# Nanobody substitutions at a helical face of an ATP-cone domain-containing protein

An isoleucine at the end of a helix formed the hub of the site on the target, an ATP-cone domain-containing protein. A tyrosine and a methionine extended it into a hydrophobic patch, bordered by charged helical surfaces. All structures, and all gains and losses in binding described here, were computed rather than measured.

Target sequence: MPSVFLEVIELVDVVKADGRREPFVREKVTVSALKSGAPPEEARAIGEAVERIAYDGMPSGEIRRRVLEQLHDRNPEWEENWRIYDRAVKKRGAAAVGLPAR

Starting nanobody sequence: QVQLQESGGGLVQAGGSLRLSCAASGITVSSAYAAWYRQTPGKQRERIAIIFKDGKIYYVDSVKGRFTISRDDAKNTMYLQMNSLIPEDTAVYYCNLLSINPSGFTDFWGRGTQVTVSS

Numbering ran sequentially along each chain, without an antibody scheme. Initially, nanobody Y33, R47, I50 and F52 surrounded that isoleucine, I53, while CDR3 lay against target E48, A49, R52, Q70 and R74. Each round introduced substitutions into the parent sequence, meaning the best nanobody up to that point, and only improved variants were carried forward.

## The CDR2 rim and the CDR3 surface

In round 1, D54Q with Y58L was predicted to be strongly detrimental to binding relative to the parent sequence. In CDR2, D54 had formed salt bridges with target R65 and R66, despite lying near the like-charged E69, and Y58 had rested against target Y55. The variant could not be placed reliably, so loss of the charge or the aromatic ring remained only a possible cause.

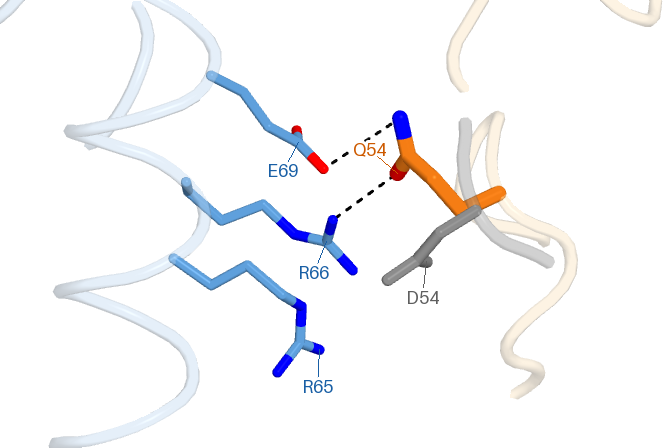
D54Q near target R65, R66 and E69, with the old side chain in gray, the new one in orange and target residues in blue. Only one of the repeated predictions is pictured each time, with dashes for its possible hydrogen bonds; some don't hold up in repeat predictions, and the text doesn't count them.

Round 2 paired Y58H with I100V, and predicted affinity improved. H58 preserved ring packing against target Y55. In CDR3, the shorter V100 still met target Q70 but no longer packed against R74. These contacts did not explain the gain. Both substitutions entered the parent sequence.

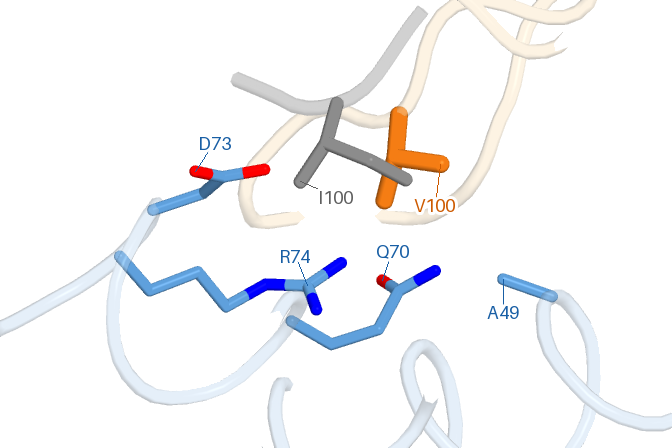
I100V with target A49, Q70, D73 and R74.

The round 3 variant, carrying I50V, H58I and F105Y, was expected to associate far less readily than the parent sequence. The replaced residues had contacted target I53, Y55 and the E48/A49 pair, respectively. No dependable pose emerged, although shortening residue 50 and removing the ring at 58 might have loosened the fit against the hydrophobic patch.

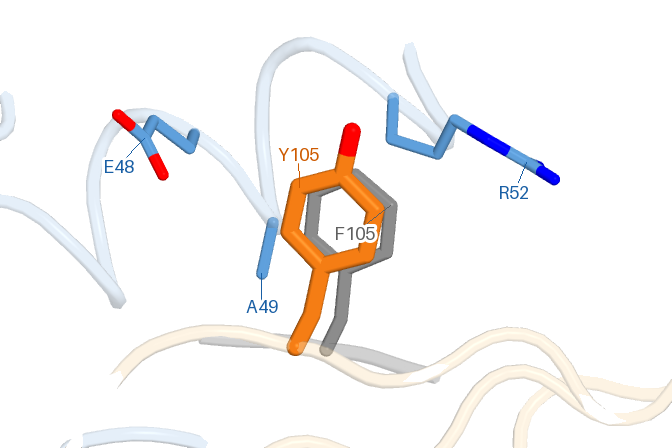
F105Y beside target E48, A49 and R52.

In round 4, Y33F, D54Q and L98M together were computed to be highly unfavorable for binding. Phenylalanine lacked the hydroxyl with which Y33, in CDR1, had hydrogen-bonded to target E69 and Q70, and glutamine could not reproduce the D54 salt bridge to target R66. L98 had lain against target R52. Without a reliable model of the complex, the new contacts were unknown.

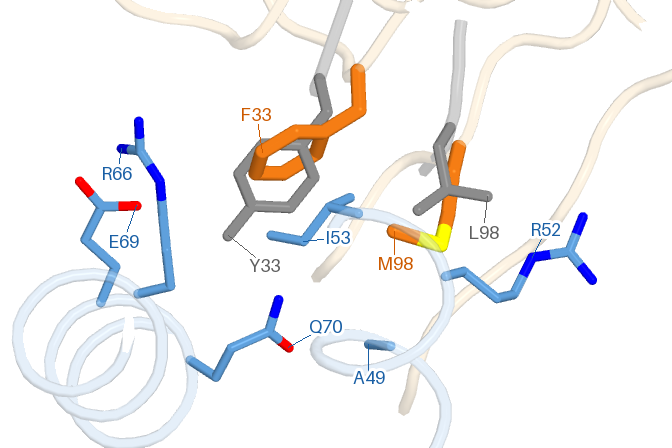
Y33F and L98M among target A49, R52, I53, R66, E69 and Q70.

Round 5 combined D54Q with V100N, and modelled affinity diminished. Q54 only grazed target R66 and E69, where aspartate had paired with R66. N100 replaced valine's packing on target Q70 with hydrogen bonds to Q70 and R74, and also leaned on R74. The added bonds apparently did not offset the lost salt bridge or the cost of desolvating an amide.

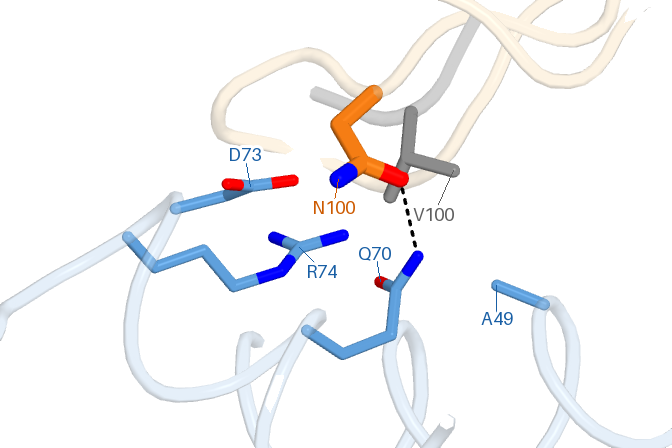
V100N with target A49, Q70, D73 and R74.

With K53R, S103T and F105Y, the round 6 variant was predicted to associate more readily than the parent sequence. In CDR2, K53 had formed a salt bridge only with target D73, whereas the broader guanidinium group of R53 engaged both E69 and D73. In CDR3, Y105 added target R52 to the existing packing against E48 and A49, while T103, like serine, made only glancing contact. Elsewhere, nanobody L98 reached target I53, and nanobody R47 approached the like-charged target R52. The wider charge pairing and ring packing plausibly both helped, and all three substitutions were kept.

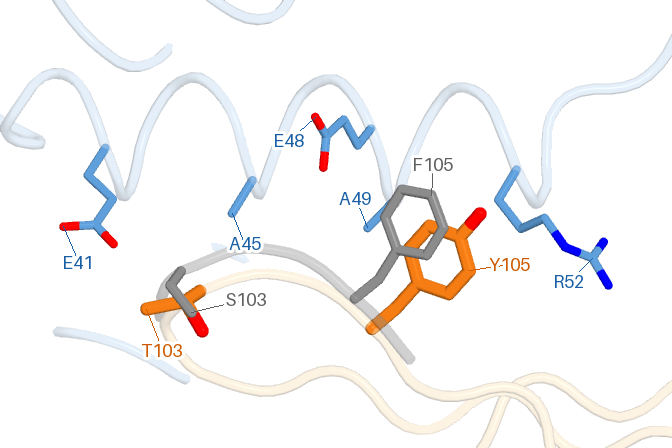
F105Y and S103T along target E41, A45, E48, A49 and R52.

In round 7, Y105F with D107S was predicted to be detrimental to binding. F105 still met target E48 and R52 but lost A49, and S107 offered target R52 a hydrogen bond in place of a salt bridge. The hydrogen bond from framework Y37 to that arginine also disappeared, as did L98 packing on target I53. A weaker hold on R52 was a reasonable explanation.

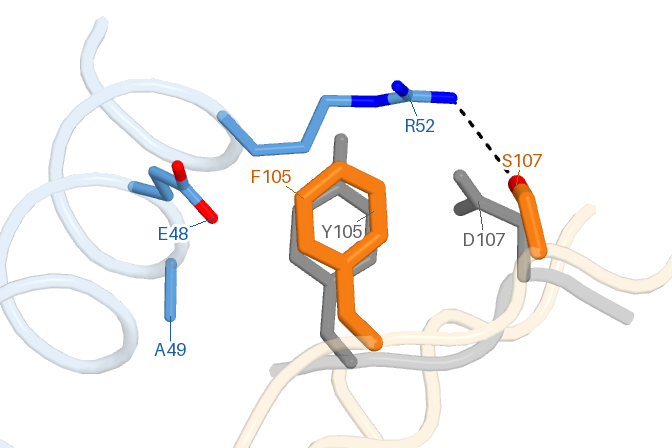
Y105F and D107S beside target E48, A49 and R52.

## The hydrophobic patch and the CDR3 tip

Round 8 introduced Y33S and F52Q, and computed affinity fell sharply. Nanobody F52 had nestled among target I53, Y55, M58 and R66, of which glutamine retained only R66. S33 scarcely reached target I53 and lost the tyrosine's hydrogen bonds to E69 and Q70. The nanobody shifted on the target, suggesting that the two rings had jointly helped seat it.

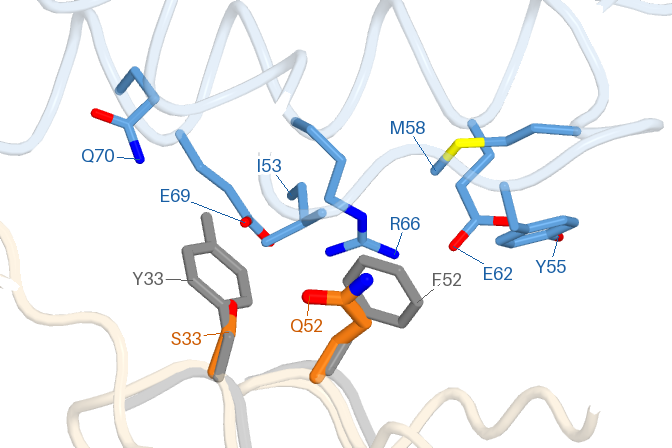
F52Q and Y33S among target I53, Y55, M58, E62, R66, E69 and Q70.

The round 9 variant, bearing F52Q, R53K and T103Y, was expected to associate much less readily than the parent sequence. It removed the ring from the hydrophobic patch, replaced the arginine spanning target E69 and D73, and added bulk where T103 had brushed target E41 and A45. Its binding mode was unresolved, and any of these changes could have contributed.

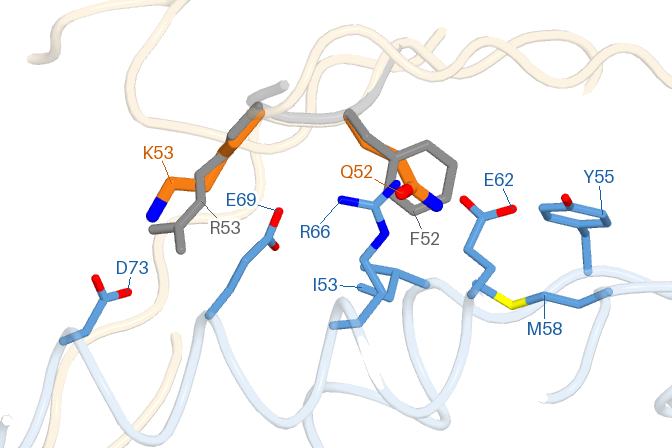
F52Q and R53K superimposed on the parent pose, with target I53, Y55, M58, E62, R66, E69 and D73.

In round 10, L98I with P102R was predicted to be beneficial for binding. P102 had only skimmed target E42, A45 and R74, whereas R102 packed against E42, formed a salt bridge with it and made a backbone hydrogen bond to R74. I98 kept target R52 but lost I53. Nanobody Y33 and R53 gained packing on target E69, while V100 left target Q70. Charge pairing at the acidic edge seemed the likeliest source of the gain, although it was not isolated. Both substitutions were carried forward.

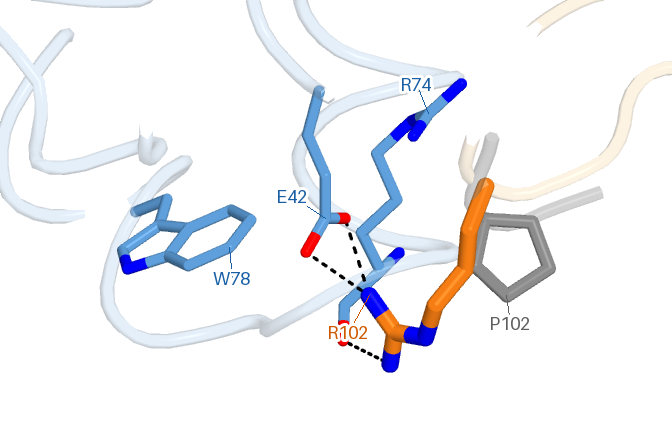
P102R with target E42, R74 and W78.

Round 11 brought together F52Y, R53N and H58K, and predicted affinity dropped steeply. These CDR2 changes added a hydroxyl to the ring in the hydrophobic patch, removed the charge paired with target E69 and D73, and replaced the ring against target Y55 with a flexible cation. No trustworthy pose was available to show which mattered most.

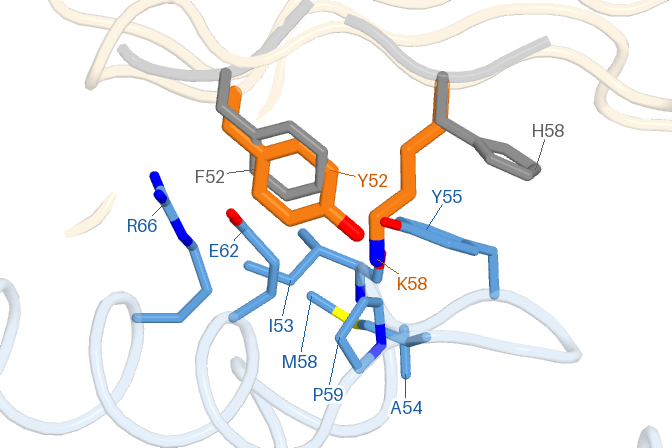
F52Y and H58K superimposed on the parent pose, with target I53, A54, Y55, M58, P59, E62 and R66.

The F52Y and R102L variant of round 12 was modelled as associating less readily than the parent sequence. Y52 gained a hydrogen bond to the backbone of target I53 but lost Y55, and framework R47 lost its own hydrogen bond and packing with I53. The hydroxyl may therefore have displaced an existing interaction. L102 preserved packing on target E42 and the backbone bond to R74, but could not supply the salt bridge.

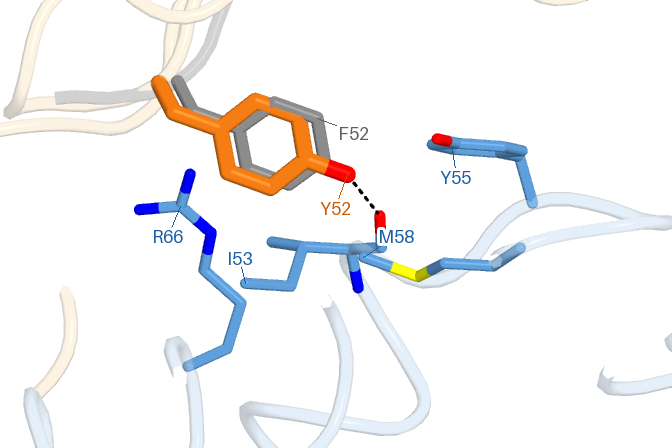
F52Y among target I53, Y55, M58 and R66.

## The central isoleucine and its charged surroundings

In round 13, I50K with D54S was computed to be severely detrimental to binding. I50 had packed against target I53, and D54 had paired with target R66. The variant's placement was uncertain, but burying a lysine beside a hydrophobic residue while giving up a salt bridge could account for the loss.

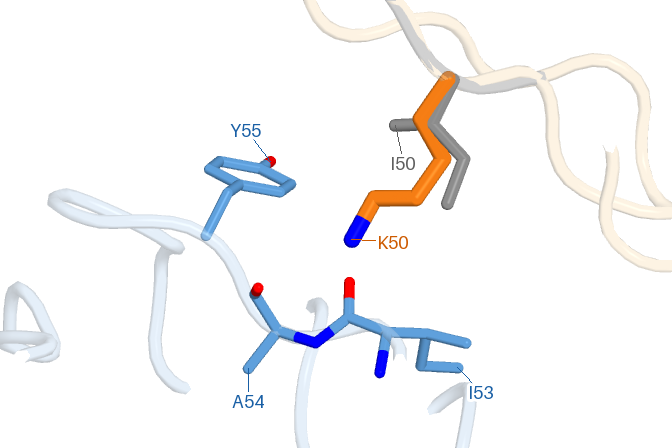
I50K superimposed on the parent pose, with target I53, A54 and Y55.

Round 14 tested I50P and Y105R, and expected affinity declined. P50 made no persistent contact with the target, giving up the packing on I53. R105 lost the tyrosine's contacts with target E48 and A49 and remained against R52, where the like charges probably repelled. Nanobody Y33 and R53 also ceased packing on target E69.

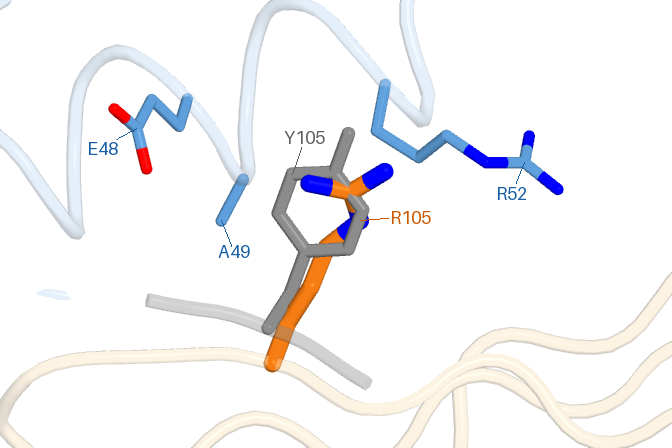
Y105R beside target E48, A49 and R52.

The round 15 variant, with R102Y, T103A and D107S, was predicted to associate far less readily than the parent sequence. Y102 touched target E42 without a salt bridge, and A103 exchanged threonine's packing on target E41 for a faint contact with A45. S107 had no lasting partner, and target R52 also lost its hydrogen bond from nanobody Y37. Removing charge pairs at separate points along CDR3 may have explained the size of the decline.

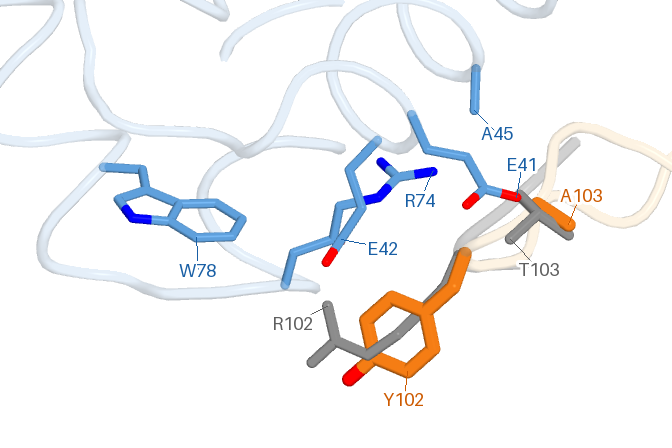
R102Y and T103A near target E41, E42, A45, R74 and W78.

In round 16, F52L with D107S was expected to be very harmful to binding. Leucine remained hydrophobic but lacked the flat ring that had spanned target I53, Y55, M58 and R66, and serine again removed the charge facing target R52. The complex could not be modelled with confidence, leaving both explanations tentative.

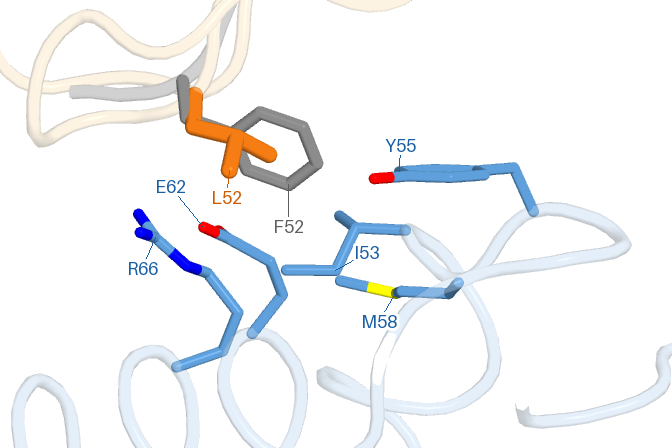
F52L superimposed on the parent pose, with target I53, Y55, M58, E62 and R66.

Round 17 introduced R53P and R102P, and computed affinity diminished versus the parent sequence. P53 made no sustained contact where arginine had bridged target E69 and D73, and nanobody Y33 stopped packing on E69. P102 kept the backbone hydrogen bond to target R74 but lost E42. The decline was consistent with lost charge pairing at both acidic sites.

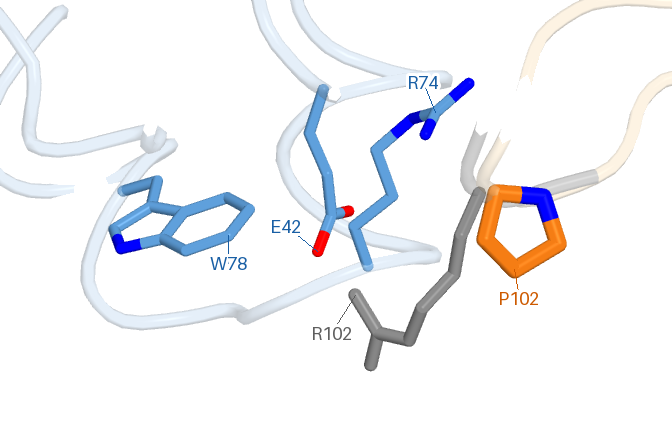
R102P with target E42, R74 and W78.

## The whole interface

The best design was the round 10 variant, which carried K53R, Y58H, L98I, I100V, P102R, S103T and F105Y. It was predicted to bind far better than the starting nanobody, and its interface was modelled with confidence.

Final nanobody sequence: QVQLQESGGGLVQAGGSLRLSCAASGITVSSAYAAWYRQTPGKQRERIAIIFRDGKIHYVDSVKGRFTISRDDAKNTMYLQMNSLIPEDTAVYYCNLISVNRTGYTDFWGRGTQVTVSS

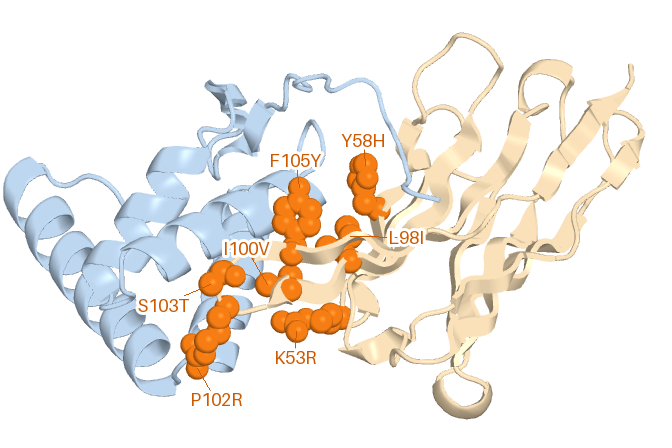
The final complex, with the target in pale blue, the nanobody in pale orange and side chains differing from the start as orange spheres.

Because every round changed several residues, preferences at single positions remained inferences. The predictions favored covering target I53 and its neighbors with nanobody Y33, I50 and F52, together with a ring such as histidine at 58 against target Y55. Framework R47, never varied, hydrogen-bonded to the adjacent target backbone.

Around that core, they favored complementary charges on the nanobody: arginine at 53 for target E69 and D73, aspartate at 54 for target R66, arginine at 102 for target E42, and aspartate at 107 for target R52. Tyrosine at 105 and the compact, branched I98, V100 and T103 completed the CDR3 surface.

The disfavored combinations included those that replaced Y33, I50 or F52, even conservatively, removed the ring at 58, neutralized the paired charges, or placed an arginine at 105 beside target R52.